Designing an antibody Fv against a Clostridium Imm63 family immunity protein

The target is an Imm63 family immunity protein from Clostridium, or possibly one domain of it: MKIYNIDEIYTEVISLLRMTKIFDLDEHTKIVSNTIYSTMHYDMNPYLVVENEYILRVNERGNIIIEYRTKDIDEALYWILSEISWNISCKVINGDNDWKIQNSNRKTLVEKLFKDICYKYYDWYKRDRNIFNFNNSDFYNS

The starting Fv, with residues numbered sequentially along each chain: VH: QVQLVQSGSEVKKPGASVTVSCKASGYDLLSLAIHWVRQAPGQGLEWIGWINPRVGKTNYGQKFEDRVSMTRETSISTAYMELRSLRSDDTAVYYCLTIIFEEDYTLDYWGQGTLVTVSS VL: DIQMTQSPSTLSASVGDRVTITCRASQTISSYLAWYQQKPGKAPNILIYKASNLENGVPARFSGGGSGTEFTLTISGLQPDDFATYYCQQNKQQELTFGQGTKVEIK

Here is the predicted structure of the unmutated complex.
Amino acid sequence: MKIYNIDEIYTEVISLLRMTKIFDLDEHTKIVSNTIYSTMHYDMNPYLVVENEYILRVNERGNIIIEYRTKDIDEALYWILSEISWNISCKVINGDNDWKIQNSNRKTLVEKLFKDICYKYYDWYKRDRNIFNFNNSDFYNS
Amino acid sequence: QVQLVQSGSEVKKPGASVTVSCKASGYDLLSLAIHWVRQAPGQGLEWIGWINPRVGKTNYGQKFEDRVSMTRETSISTAYMELRSLRSDDTAVYYCLTIIFEEDYTLDYWGQGTLVTVSS
Amino acid sequence: DIQMTQSPSTLSASVGDRVTITCRASQTISSYLAWYQQKPGKAPNILIYKASNLENGVPARFSGGGSGTEFTLTISGLQPDDFATYYCQQNKQQELTFGQGTKVEIK
């Protein structure tokens, strides 16, 4: 089973996002590159590491507190798309004073984005949207 | 190196269907969108649609929506475009292409083209 | 859909001339524009990506400029090999659209 390098993951992520109405190459490509290529990892923000497999990590105070591993490219793409899509939703949906309403609208936007990409990722997001280790917005906003 | 190799030329009668194939080699291009574009004799380039081969999603130009189907066979890294209910004005060279967006540059690959002639 | 308007449709020039082809988008495409050269019976070949970046192997006499809605392709010191048809293409949207083409002919 082929393990895609980080550059191949970047190109695939762009290809998948371009299928959605919400993604704008001009406005949102920096979100993609910052998420995929950043060497700075903020506390509780998931990030992807590629070695002989795909590794999703979450840090707290310099320590790895969550680590998931897979060789399945669809899981890796779903993980990083979840983080990227949330950051896009934060840019698109702002200006409300009620965090619960903004958070709910952002989750709905991300759900729609996955529906535009594929049914498999859409089902996974519906399963996971309230689980803190796949949607850091619930951790930080609740 | 990425290459897109298309099937050979076709001659069809009005009302028939044609399927053009596009085989990718040198990269896993079936993870990237494959576009189909045509060029009638003496005319410009006209976009027909795209398929994302990983997920099977398609998007067709409104002019073609009722007559085109795009599919893929991932095991042989091949995309297909079927155009149905052919008319004489469907005579064109049909191209497949992909555009790879890297962070700092784009790479673009075109198939060699497939002439489809529709005549009675 | 983003419409691309290219001018002129035909351009007559001599070897050594500087020629400029323009392309206008119906809405901003930032810098997501490519320039192609096409010779009869052949697929288009990319010259310029992201509005101003020369594709590897393309002669330095080709240059691209512009952003937003207005773009140019310039050939400085036209050579016999440059008599061809040129197309702009936007790729900001997946619904690719092309200019009508500019045929550069020998005078």

All structures and outcomes here come from computational prediction, and none was measured in an experiment.

Trial 1. Heavy-chain Glu103 to Ile was paired with light-chain Gln94 to Leu. The glutamate, in CDR-H3, had rested against the target's Ser33 and Tyr37, and the glutamine, in CDR-L3, against its Arg18. Predicted affinity increased, and this design became the incumbent. Ile103 kept both neighbours and added the target's Tyr10, while Leu94 reached the target's Met19 as well as Arg18. Neither old side chain had formed a hydrogen bond or salt bridge with the target, so nonpolar replacements probably suited these tyrosine and methionine surfaces better. The contribution of each swap could not be separated.

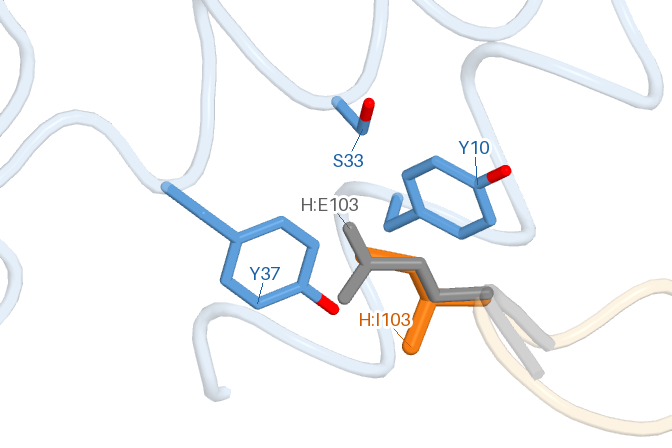
Heavy-chain Glu103 to Ile beside the target's Tyr10, Ser33 and Tyr37, with the old side chain in gray, the new one in orange and target residues in blue. Each close-up shows one of several predicted models, with close polar atoms joined by dashes; the text follows the consensus of the predictions, so the two can differ.

Trial 2. The only swap was heavy-chain Ile103 to Pro, at the position touching the target's Tyr10, Ser33 and Tyr37. It was predicted to boost binding and was carried forward. Proline held on to the tyrosines but not Ser33. Elsewhere, heavy-chain Asp28 gained a salt bridge to the target's Lys2, while heavy-chain Ile100 and Phe101 lost some packing. These mixed changes gave no clear explanation, though a more compact nonpolar residue may have fitted the tyrosines better.

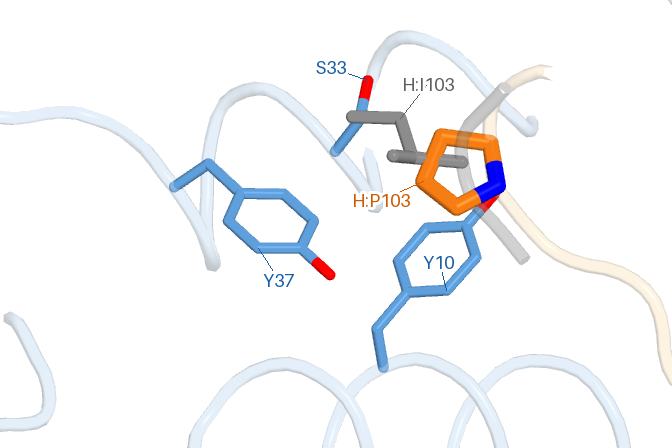
Heavy-chain Ile103 to Pro, with the target's Tyr10, Ser33 and Tyr37.

Trial 3. Next came heavy-chain Ala33 to Ile and Glu102 to Leu. Ala33, in CDR-H1, had no consistent contact, and Glu102 only grazed the target's Tyr10 and Thr11. The result was expected to be a stronger binder and took over as the incumbent. Ile33 reached the target's Ser15, Leu102 lay against its Asp7, and heavy-chain Ile100 regained contact with its Thr11. The larger residue at 33 plausibly filled a gap, and losing the charge at 102 may have eased repulsion from the target's acidic Asp7 and Glu8.

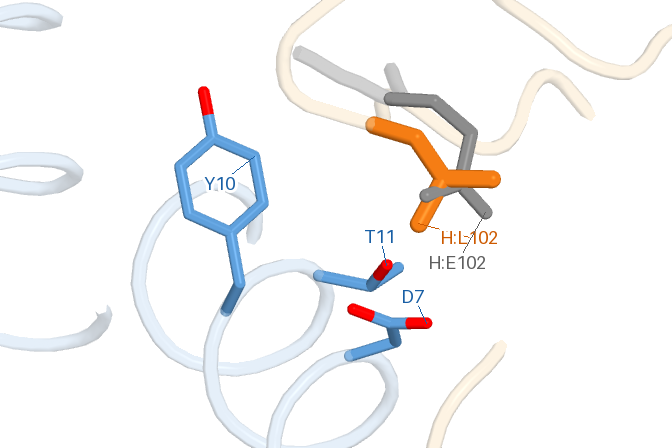
Heavy-chain Glu102 to Leu, with the target's Asp7, Tyr10 and Thr11.

Trial 4. This trial combined heavy-chain Asp28 to Asn and Arg54 to Asn with light-chain Tyr32 to Glu and Leu94 to Ile. Asp28 had hydrogen-bonded to the target's Tyr4. So had Arg54, in CDR-H2, which also formed salt bridges with the target's Glu12 and Asp74 and touched its Leu77. Tyr32 had covered the target's Leu25 and Asp26, and Leu94 its Arg18 and Met19. Predicted affinity fell sharply, and the incumbent stayed. The model could not place this variant reliably, so its contacts were unknown. Removing an arginine from between acidic residues was a likely cause, as was putting glutamate near the target's Asp26, but neither was tested alone.

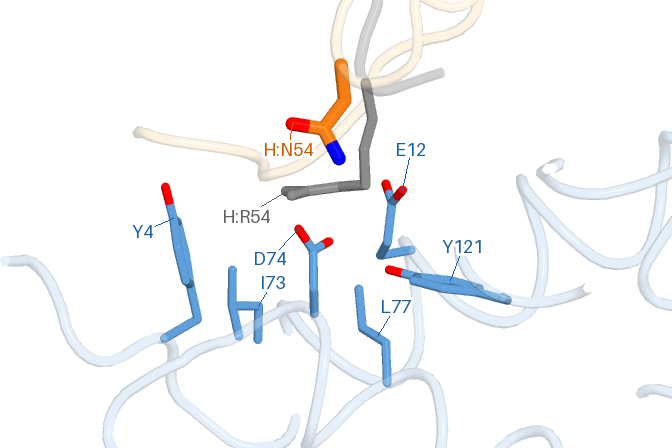
Heavy-chain Arg54 to Asn, with the target's Tyr4, Glu12, Ile73, Asp74, Leu77 and Tyr121.

Trial 5. Both swaps lay in CDR-H1: heavy-chain Asp28 to Phe and Ser31 to Lys. Each old residue had hydrogen-bonded to the target's Tyr4, and the serine also to its Glu12. This variant was expected to be a much weaker binder and was dropped. Phe28 found no lasting partner. Lys31 bonded to and lay against Tyr4 but, despite its positive charge, did not pair with Glu12. Heavy-chain Arg54 lost its packing on Tyr4, so the bulkier residues may have crowded this corner while giving up useful hydrogen bonds.

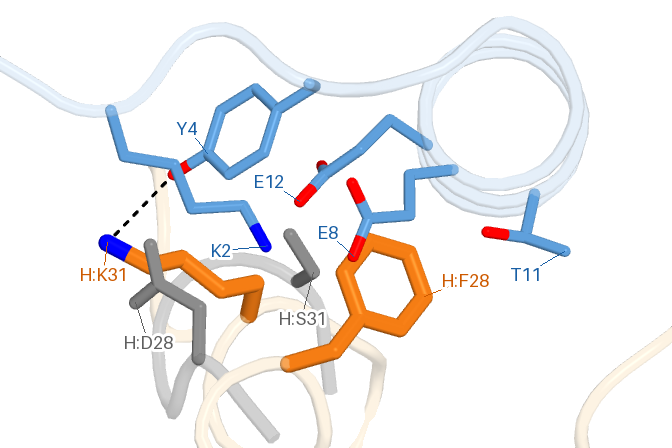
Heavy-chain Ser31 to Lys and Asp28 to Phe, with the target's Lys2, Tyr4, Glu8, Thr11 and Glu12.

Trial 6. In CDR-H2, heavy-chain Asn52 to Ser was joined by Lys57 to Phe. Asn52 had touched the target's Met19. Lys57 had lain along the target's Asp116 and Ile117, hydrogen-bonding to the backbone of its Lys115 and Asp116. The pair was predicted to diminish binding greatly and was not kept. Ser52 still touched Met19, and Phe57 met Met19, Asp116 and Ile117, but the backbone bonds were gone. A phenyl ring cannot stand in for lysine's amino group as a donor to carbonyl oxygens. That may explain the loss, although the shorter residue at 52 could also have contributed.

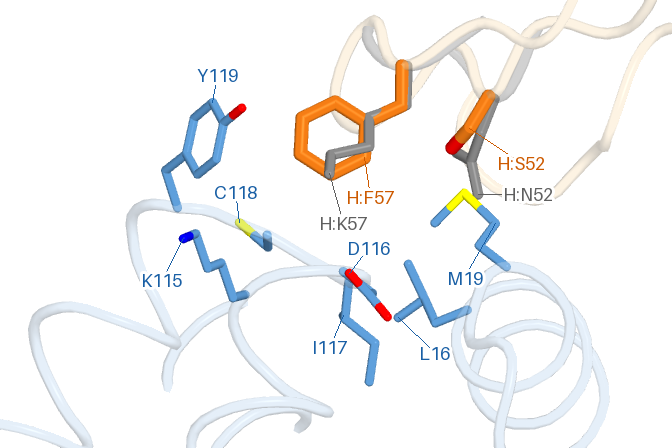
Heavy-chain Lys57 to Phe and Asn52 to Ser, with the target's Leu16, Met19 and Lys115 through Tyr119.

Trial 7. Heavy-chain Trp50 to Ser and Pro103 to Phe were made together. The tryptophan, in CDR-H2, had leaned on the target's Met19, and the proline on its Tyr10 and Tyr37. Predicted affinity decreased steeply, leaving the incumbent in place. Ser50 made no regular contact, and heavy-chain Val55 also came away from Met19. Phe103 touched the target's Ser33 and Tyr37 but missed Tyr10. Uncovering the methionine and overfilling the space by the tyrosines were both plausible costs.

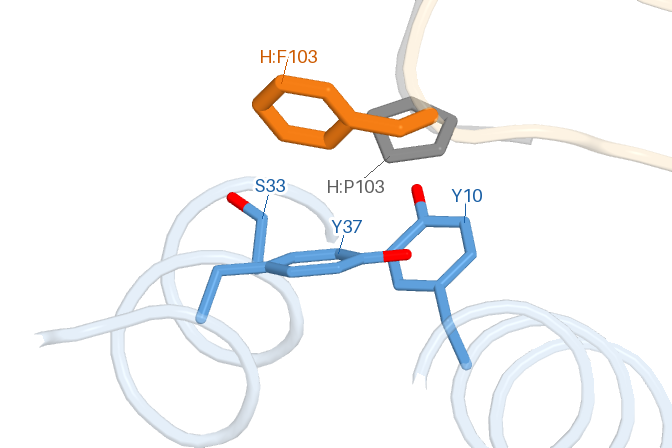
Heavy-chain Pro103 to Phe, with the target's Tyr10, Ser33 and Tyr37.

Trial 8. The swaps were heavy-chain Lys57 to Asn, Leu102 to Phe and Pro103 to Leu, plus light-chain Asn91 to His. On the target, Lys57 had bonded to the backbone of Lys115 and Asp116, Leu102 had touched Asp7, and Pro103 had touched Tyr10 and Tyr37. Asn91 had bonded to the target's Arg18 through its own backbone. The combination was expected to be a far weaker binder and was set aside. His91 preserved that bond, but Asn57 only brushed the surface. Phe102 moved onto the target's Tyr10, Thr11 and Ile14, while Leu103 ended up at its Asp26. The larger residues seemed to have rearranged CDR-H3, though the lost lysine bonds could have mattered as much.

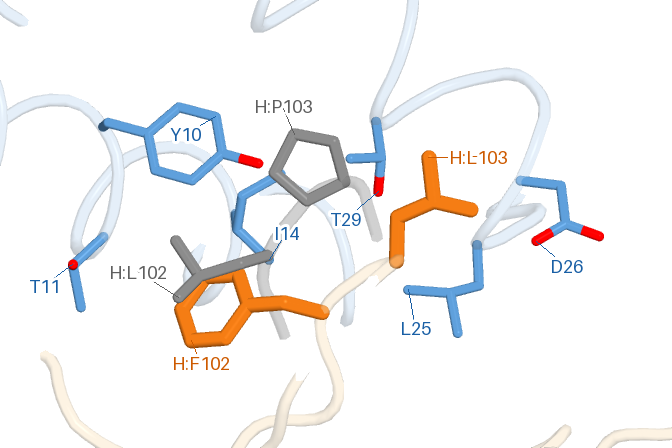
Heavy-chain Leu102 to Phe and Pro103 to Leu, with the old binder laid onto the new pose and the target's Tyr10, Thr11, Ile14, Leu25, Asp26 and Thr29 drawn.

Trial 9. This round brought heavy-chain Asp28 to Pro, Ser31 to Ala and Asn52 to Gln, along with light-chain Asn91 to Tyr. Asp28 had hydrogen-bonded to the target's Tyr4, and Ser31 to its Tyr4 and Glu12. Asn52 had touched the target's Met19, and the backbone of Asn91 had bonded to its Arg18. Together the swaps were predicted to boost binding, and all passed into the new incumbent. Pro28 nestled against the target's Lys2, Tyr4 and Glu8. Ala31 touched Glu12 and bonded through its backbone to the target's Ser15, and neighbouring heavy-chain Tyr27 now met the target's Glu8 and Thr11. The longer Gln52 hydrogen-bonded to Ser15 and touched the target's Leu16 and Met19, while Tyr91 retained the Arg18 bond. Compact residues may have let CDR-H1 settle closer to the target's helix, but no single swap could be credited.

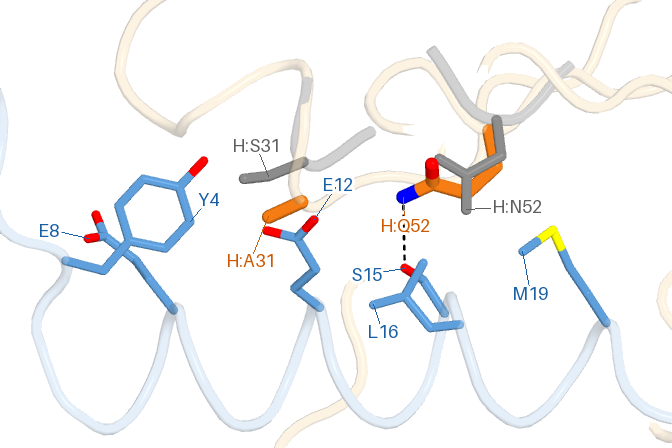
Heavy-chain Ser31 to Ala and Asn52 to Gln, with the target's Tyr4, Glu8, Glu12, Ser15, Leu16 and Met19.

Trial 10. Heavy-chain Trp50 to Asp was tried alone, replacing the ring that lay on the target's Met19. Predicted affinity decreased, so the tryptophan stayed. Asp50 had no stable contact. Heavy-chain Ile33 picked up the target's Arg18 and Met19, but heavy-chain Val55 lost Met19, and light-chain Tyr32 and Lys92 lost hydrogen bonds to the target. A short, charged side chain was probably a poor substitute for a broad aromatic face beside methionine.

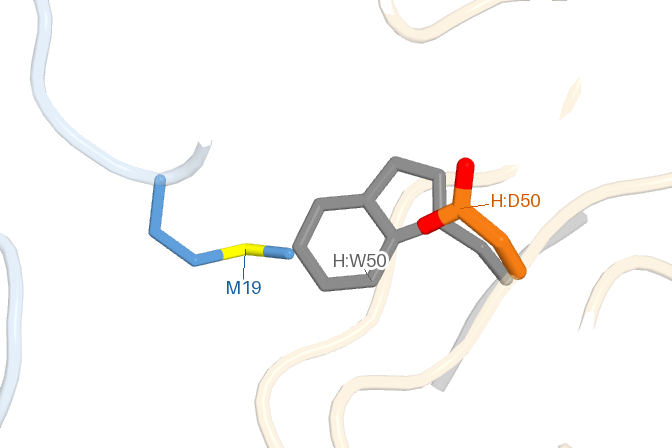
Heavy-chain Trp50 to Asp, with the target's Met19.

Trial 11. Heavy-chain Leu32 to Val accompanied light-chain Ser30 to Pro. The leucine had only skimmed the target's Thr11 and Ser15, while the serine, in CDR-L1, had hydrogen-bonded to its Asp26. Predicted affinity was essentially unchanged, and the incumbent was retained. Val32 remained marginal, and both Pro30 and light-chain Tyr32 rested against Asp26. Either the serine's bond was worth little or the new packing made up for it.

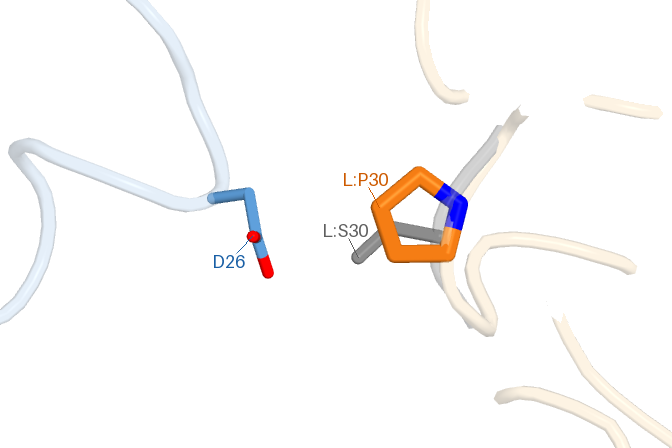
Light-chain Ser30 to Pro, with the target's Asp26.

Trial 12. Heavy-chain Lys57 to Pro was combined with Pro103 to Phe. In the incumbent, Lys57 had touched the target's Met19 and bonded to the backbone of its Asp116, while Pro103 had met its Tyr10, Ser33 and Tyr37. Binding was predicted to diminish markedly, and neither swap was kept. Pro57 held only Met19, a contact that heavy-chain Val55 lost, and Phe103 again missed Tyr10. Both changes repeated patterns from earlier setbacks, but their individual costs remained unresolved.

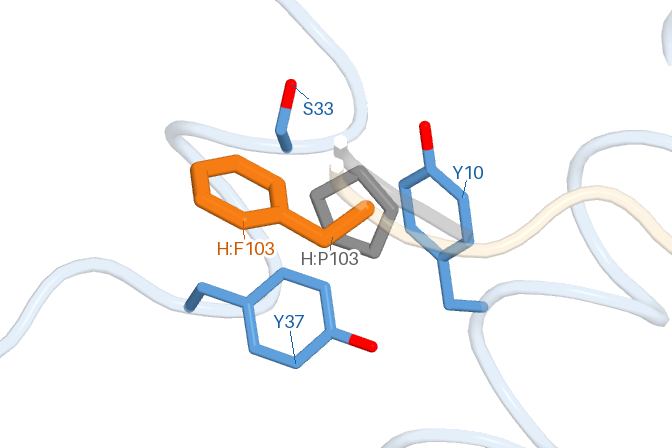
Heavy-chain Pro103 to Phe, with the target's Tyr10, Ser33 and Tyr37.

Trial 13. The single swap was heavy-chain Pro28 to His, where proline had sat against the target's Lys2, Tyr4 and Glu8. The variant was expected to be a weaker binder and was discarded. Histidine kept those neighbours and even added hydrogen bonds to Glu8, but heavy-chain Ala31 lost its backbone bond to the target's Ser15. Proline may have held the loop in a shape worth more than the extra polar contacts.

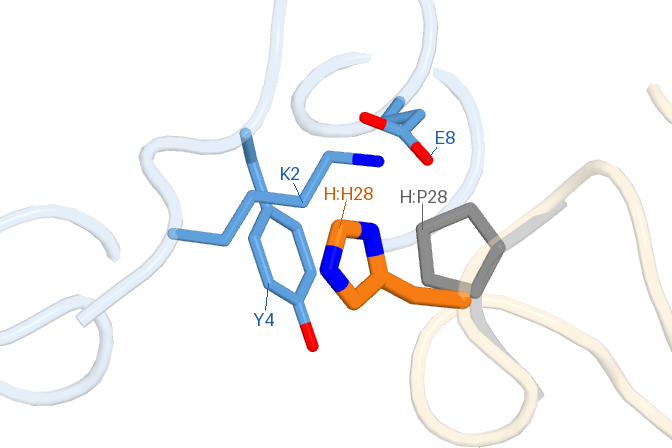
Heavy-chain Pro28 to His, with the target's Lys2, Tyr4 and Glu8.

Trial 14. Heavy-chain Pro103 to Val changed the residue facing the target's Tyr10, Ser33 and Tyr37. Predicted affinity held about level, and the proline stayed. Valine touched the same residues, suggesting that compact size and nonpolar character mattered more here than proline's rigidity.

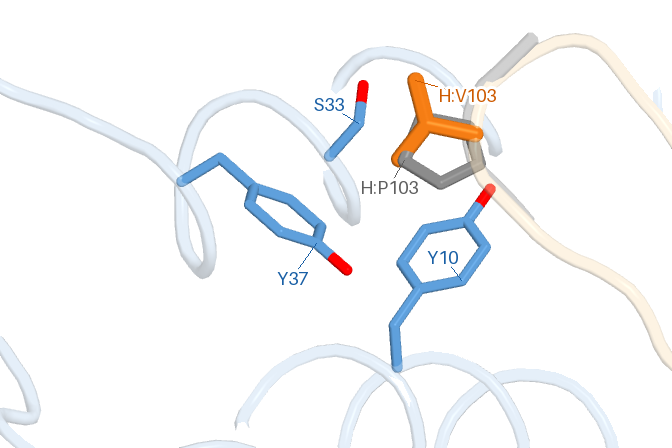
Heavy-chain Pro103 to Val, with the target's Tyr10, Ser33 and Tyr37.

The best design was the one from trial 9, with a confidently modelled interface and far stronger predicted binding than the start. It carried heavy-chain Pro28, Ala31, Ile33, Gln52, Leu102 and Pro103, and light-chain Tyr91 and Leu94.

Its sequence: VH: QVQLVQSGSEVKKPGASVTVSCKASGYPLLALIIHWVRQAPGQGLEWIGWIQPRVGKTNYGQKFEDRVSMTRETSISTAYMELRSLRSDDTAVYYCLTIIFLPDYTLDYWGQGTLVTVSS VL: DIQMTQSPSTLSASVGDRVTITCRASQTISSYLAWYQQKPGKAPNILIYKASNLENGVPARFSGGGSGTEFTLTISGLQPDDFATYYCQQYKQLELTFGQGTKVEIK

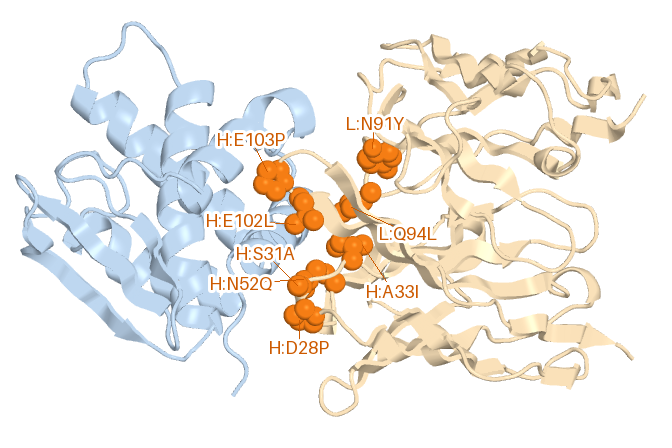
The whole final complex, with the target in pale blue, the binder in pale orange and the side chains that differ from the start as orange spheres.

For this target, the predictions favored a mostly nonpolar cover over Met19, supplied by heavy-chain Trp50 and Val55 and light-chain Leu94, with heavy-chain Gln52 also bonding to the target's Ser15. They favored a compact nonpolar residue, Pro or Val, at heavy-chain 103 against the target's Tyr10 and Tyr37. Along the target's first helix, the preferred heavy-chain set was Pro28, a small Ala31, and aliphatic Ile33 and Leu102.

The best design also kept heavy-chain Arg54 between the target's Glu12 and Asp74, and heavy-chain Lys57 bonded to the backbone of its Asp116. Heavy-chain Phe101 covered the target's Ile14, Arg18 and Leu25, and light-chain Tyr32 also met Leu25. Light-chain 91 and 92 held Arg18 through their backbones, with Lys92 also pairing with the target's Asp24 and Asp26.

The clearest things to avoid, each isolated by a single swap, were Asp at heavy-chain 50 and His at heavy-chain 28. The predictions also disfavored designs that removed heavy-chain Arg54 or Lys57, put acid at light-chain 32, or added bulk at heavy-chain 31, 102 or 103, although that evidence came only from combined swaps.